# Side-chain changes in a minibinder for 8-oxo-dGTP diphosphatase

The starting design is a helical minibinder of 91 residues that rests its third and fourth helices against a bacterial 8-oxo-dGTP diphosphatase.

Target sequence: MAEKTIIQVAAGLIKKDQRYLITKRPAGVHLAGFWEFPGGKRETGESLEECLQRELKEELGIDITHGSPFHMIRHEYPEKLVELHFFCCTIQSGEPQALGCEEWRWVTPKELTEFEFPPADRPIIDMLQQQSERNKQDARNGQTTRPQPKSKPEA

Starting binder: QENKELAEKFIKEFEKLAKAKDAEKFKALSKKLKKNPKAAEPAYKEMEKYMVVAKYDDDDSPETKKFYKALDDAEKERWREKKKSSSSSSQ

On helix 3, binder V52 and Y56 lie against the target's strands, and K55 forms a salt bridge with target E36. Helix 4 runs from target H30 past F34 to E116. All structures and shifts in binding described here come from a computational model that assesses predicted interfaces, and none is measured. Each trial modifies the best design so far, called the incumbent.

## Trial 1: K49->Y/K76->R

With K49->Y/K76->R, the design is about as likely to bind as before, by the model. Binder Y49 adds contact with target H75 and Y77, while R76 keeps most of the lysine's contacts but loses a backbone hydrogen bond to target E116. The extra packing brings no net gain, and the incumbent stays.

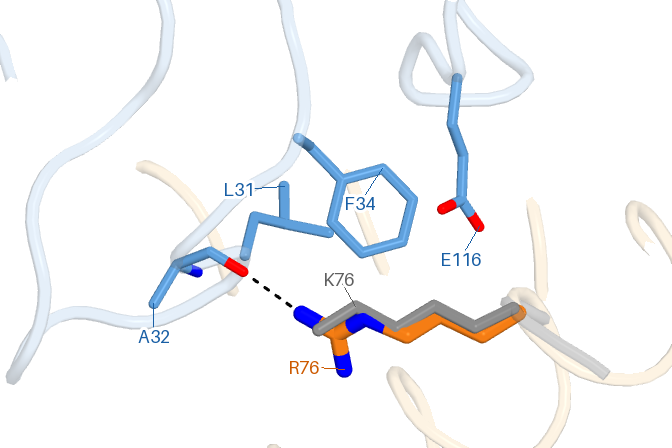
Binder K76->R beside target L31, A32, F34 and E116, with the old side chain gray, the new one orange and target residues blue. These views use one predicted model apiece and draw its polar contacts as dashes; the text follows the consensus of the predictions, so the two can differ.

## Trial 2: Y56->I/W79->R

The model finds Y56->I/W79->R less likely to bind. Binder I56 reaches target I7 but loses L84. R79 gives up the tryptophan's packing along target E114, F115 and E116 and brings a positive charge near target R122. Either lost aromatic surface or repulsion could be responsible.

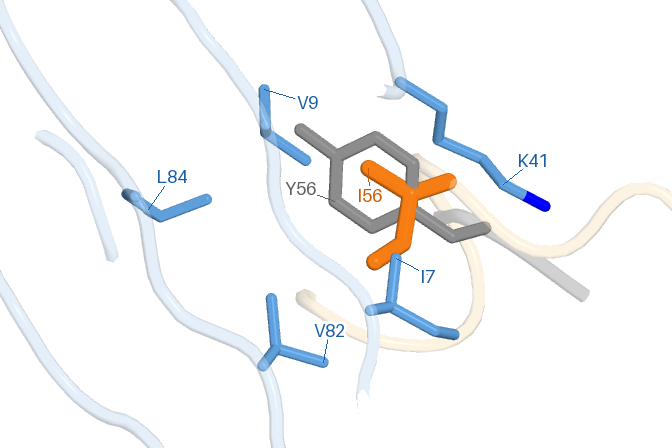
Binder Y56->I among target I7, V9, K41, V82 and L84.

## Trial 3: K55->N/Y56->D

K55->N/Y56->D leaves the modelled likelihood of binding about level and is not kept. The bridge to target E36 and the tyrosine's strand contacts disappear, but the binder shifts, placing N55 against target Y77 and D56 against target H30. The new arrangement may offset the losses.

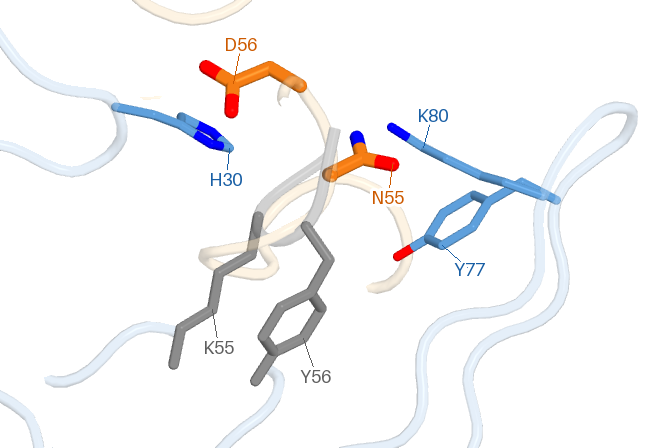
Binder K55->N/Y56->D near target H30, Y77 and K80, with the old binder laid onto the new pose.

## Trial 4: W79->V/K83->Y

After W79->V/K83->Y, binding is predicted to be less likely. The small binder V79 touches target F34 instead of the stretch from E114 to E116, and Y83 only grazes the target. Both trials that remove W79 fare worse, suggesting that its broad ring matters, though neither isolates it.

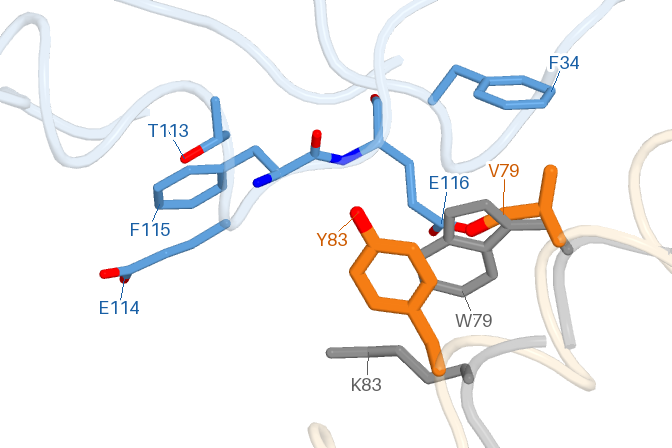
Binder W79->V/K83->Y near target F34 and T113 to E116, with the old binder superimposed on the new pose.

## Trial 5: E15->R/Y50->F

E15->R/Y50->F is more likely to bind, by the model, and becomes the incumbent. Binder F50 still lies against target Y77, R15 on helix 1 brushes the same ring, and binder E46 gains a hydrogen bond to it. Removing the hydroxyl may suit this aromatic contact, but the charge reversal could also contribute.

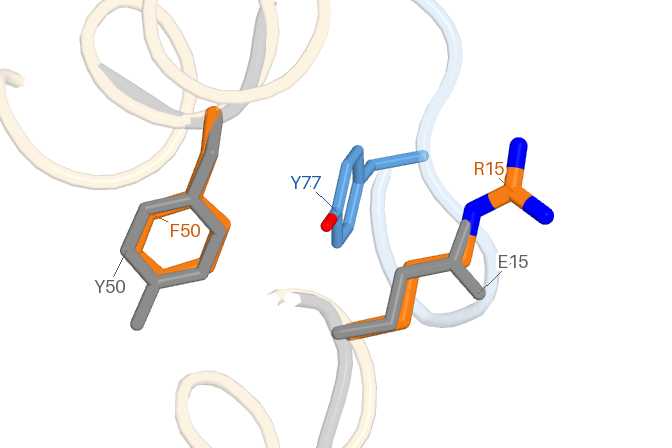
Binder E15->R/Y50->F around target Y77.

## Trial 6: A54->Y/K76->E

A54->Y/K76->E makes binding less likely in the model. Binder Y54 trades a backbone hydrogen bond to target H30 for packing against H30 and L31. Binder E76 loses target A32 and F34 and sets a carboxylate beside target E116, where repulsion is a plausible cost.

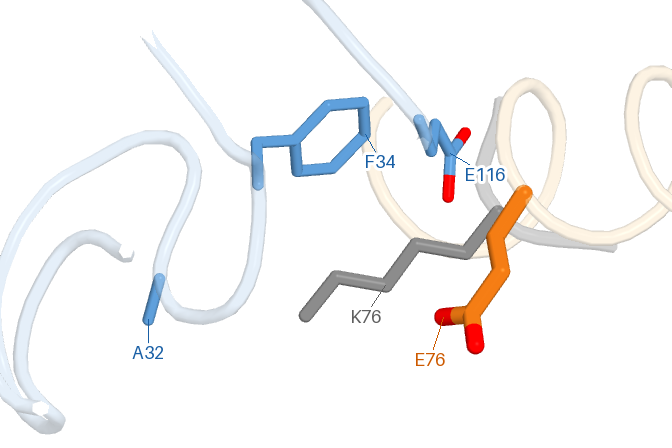
Binder K76->E beside target A32, F34 and E116.

## Trial 7: K55->Y/Y68->D

The design carrying K55->Y/Y68->D is computed to be less likely to bind. Binder Y55 hydrogen-bonds to target R25 but cannot replace the salt bridge to target E36, while D68 still touches target H30. The lost bridge may matter, as may hydrogen bonds lost from binder E46 and A54.

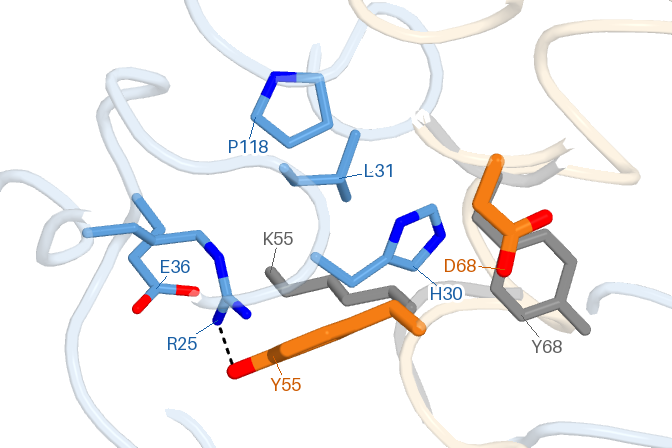
Binder K55->Y/Y68->D with target R25, H30, L31, E36 and P118.

## Trial 8: K19->G/A54->K

By the model, K19->G/A54->K is far less likely to bind. Binder K54 meets target L31 but loses the backbone hydrogen bond to H30, and the bridge from binder D57 to target K80 also goes. Position 19 has no lasting target contact, although a flexible glycine there could destabilize helix 1.

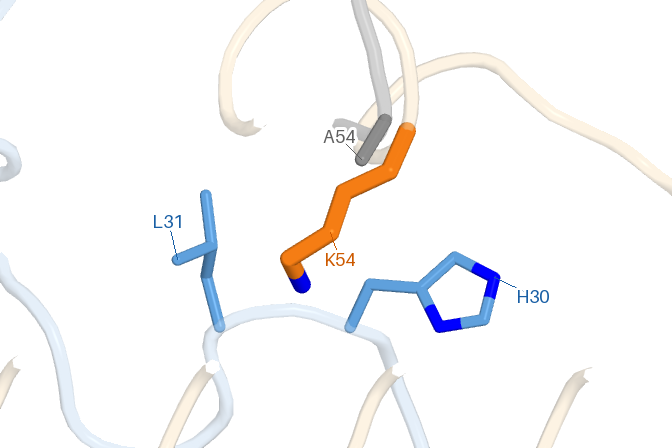
Binder A54->K next to target H30 and L31.

## Trial 9: E48->D/Y68->F

E48->D/Y68->F leaves the predicted chance of binding essentially unchanged, so the incumbent stands. Binder D48 still rests on target P119, and F68 on target H30. These contacts appear to tolerate a shorter acid and a ring without its hydroxyl.

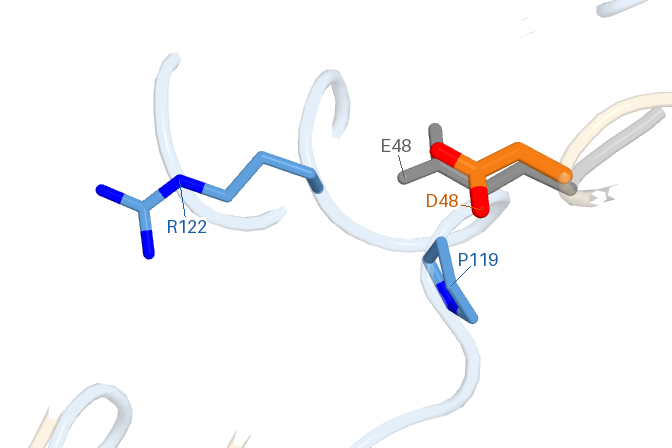
Binder E48->D near target P119 and R122.

## Trial 10: V53->T/K55->G

With V53->T/K55->G, the model rates binding less likely. Binder T53 exchanges target Y77 for V82. G55 has no side chain to lie along target R25 and L31 or pair with E36. Both new residues also favor helices less, which may add to the cost.

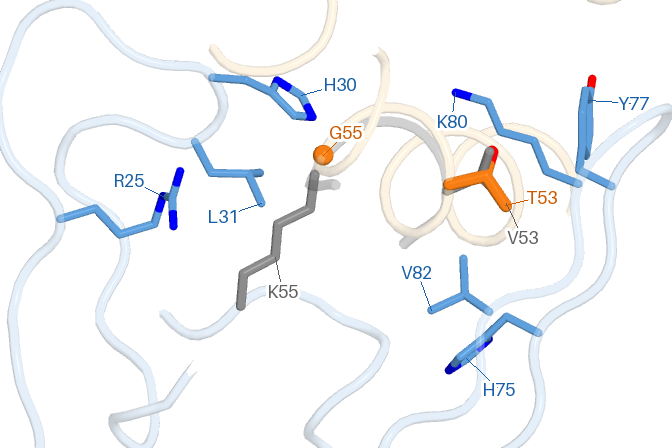
Binder V53->T/K55->G among target R25, H30, L31, Y77, K80 and V82.

## Trial 11: E46->Q/Y68->N

E46->Q/Y68->N yields a new incumbent, more likely to bind according to the model. Binder Q46 loses the hydrogen bond to target Y77, and A54 loses its own to target H30. N68 stays against that histidine, while binder D72 regains target F34. These contacts do not readily explain the gain.

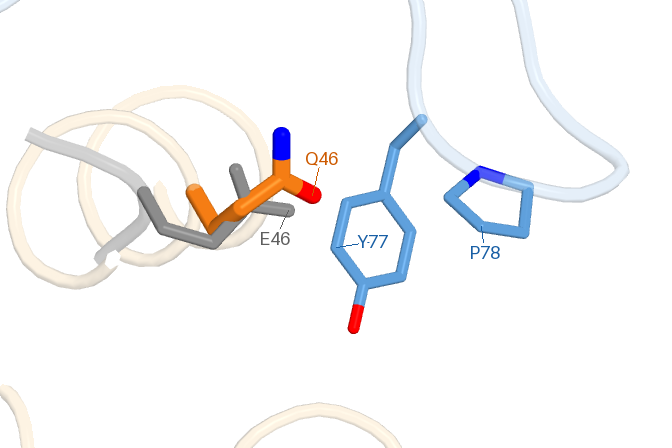
Binder E46->Q beside target Y77 and P78.

## Trial 12: F14->Y/E75->L

F14->Y/E75->L makes the design far less likely to bind, by the model. Binder Y14 no longer holds against target Y77, and L75 loses the glutamate's packing on target F34 and P119. A more hydrophobic side chain does not necessarily engage a hydrophobic patch, and either loss could underlie the result.

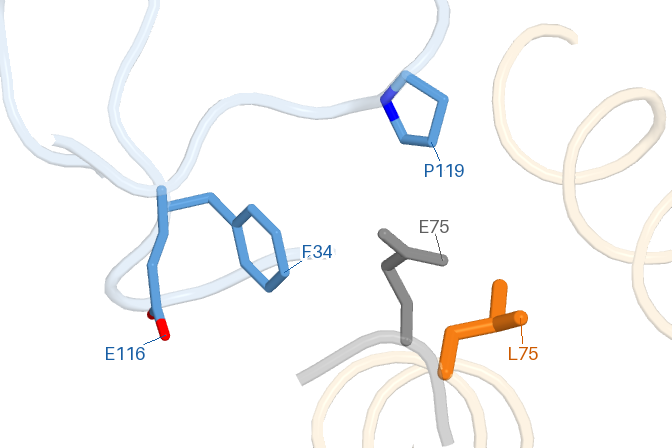
Binder E75->L with target F34, E116 and P119.

## Trial 13: M51->T/K55->H

For M51->T/K55->H, predicted binding is far less likely. Binder T51 leaves target P119 for H30 and L31, and H55 replaces the salt bridge with hydrogen bonds to target R25 and E36. These bonds may be poor compensation for methionine's reach and lysine's charge.

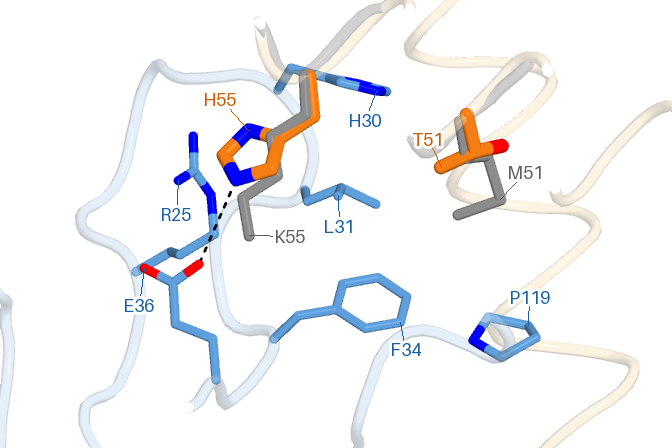
Binder M51->T/K55->H amid target R25, H30, L31, F34, E36 and P119.

## Trial 14: E48->P/K76->R

The model judges E48->P/K76->R far less likely to bind. Binder P48 touches target P119 and A120, and R76 adds a salt bridge to target E116, though Y56 loses target V82. Since R76 appears tolerated in trial 1, suspicion falls on proline, which lacks a backbone amide hydrogen and may distort helix 3.

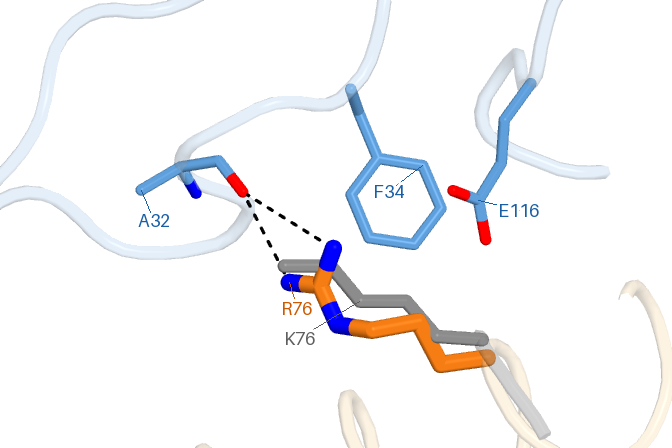
Binder K76->R alongside target A32, F34 and E116.

## Trial 15: F50->H/D58->T

F50->H/D58->T is less likely to bind in the prediction. Binder H50 stays on target Y77 and adds a hydrogen bond. Target K41, however, loses both its salt bridge to binder D58 and its hydrogen bond to the Y56 backbone, which may outweigh that addition.

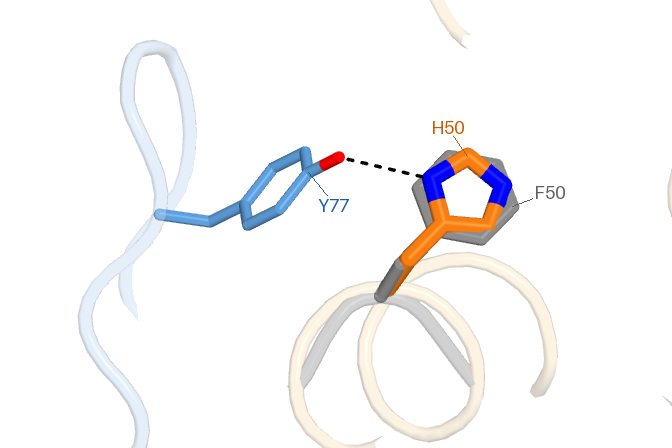
Binder F50->H against target Y77.

## Trial 16: F50->M/E75->Q

After F50->M/E75->Q, the design is far less likely to bind, by the model. Binder M50 still meets target Y77, and Q75 still meets target F34 and P119, so the contacts leave the drop unexplained. The missing ring or the missing charge may matter.

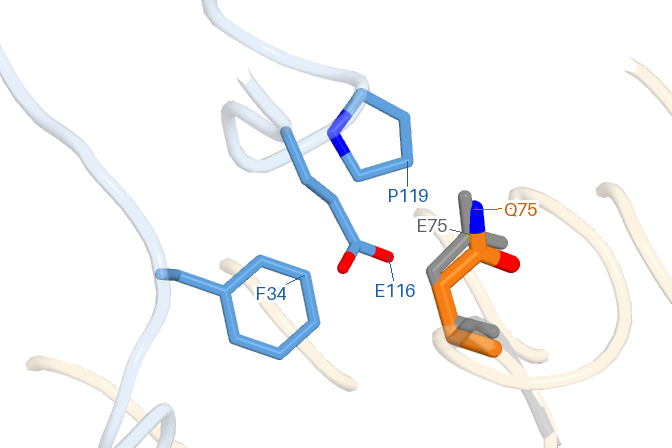
Binder E75->Q near target F34, E116 and P119.

## Trial 17: K76->H/R80->K

The model finds K76->H/R80->K more likely to bind, and both changes are kept. Binder H76 lets go of target A32 and F34 and hydrogen-bonds to target E116, while M51 gains target L31. Binder position 80 makes no stable target contact before or after, so the histidine is the likelier cause, though it is not tested alone.

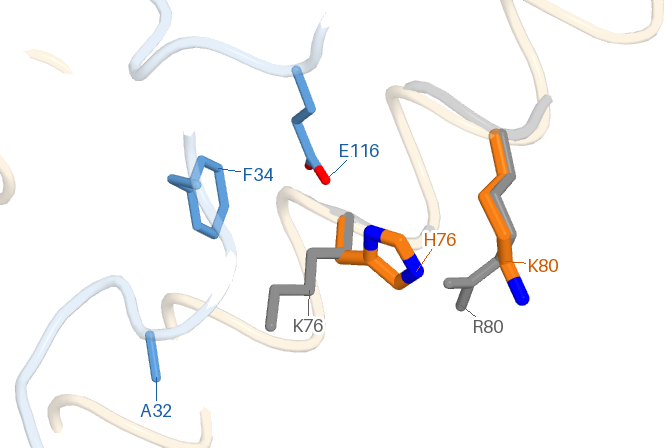
Binder K76->H/R80->K with target A32, F34 and E116.

## The design with E15->R/E46->Q/Y50->F/Y68->N/K76->H/R80->K

The best design combines trials 5, 11 and 17. By the model, it is far more likely to bind than the start, and its interface is predicted with confidence.

Final binder: QENKELAEKFIKEFRKLAKAKDAEKFKALSKKLKKNPKAAEPAYKQMEKFMVVAKYDDDDSPETKKFNKALDDAEHERWKEKKKSSSSSSQ

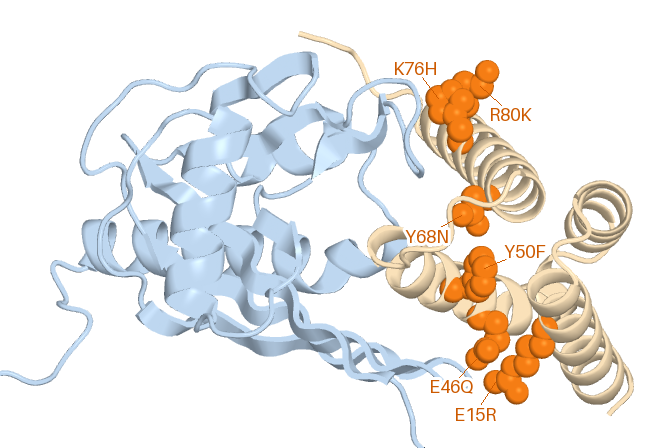
The whole final complex, with the target pale blue, the binder pale orange and side chains that differ from the start as orange spheres.

## What this target wants from a binder

The predictions favor nonpolar packing on the target's strands: binder F14 and F50 against target Y77, V52 against target H75 and V82, and Y56 across target I7, V9, V82 and L84. Around this patch, binder K55, D57 and D58 pair with target E36, K80 and K41, respectively, although trial 3 suggests that a shifted pose can do without K55 and Y56. The long binder M51 spans target L31 and P119.

On helix 4, the favored design uses D72 to hydrogen-bond with target H30 and L31, a glutamate at 75 against target F34 and P119, a histidine at 76 bonding to target E116, and a tryptophan at 79 over target F115 and E116. Binder position 68 needs no aromatic ring.

Because the changes come in pairs, the cautions are inferences. The predictions disfavor designs with proline or glycine within the helices, bulky residues at binder 54, an acid at 76 facing target E116, or replacements for binder E75 and W79.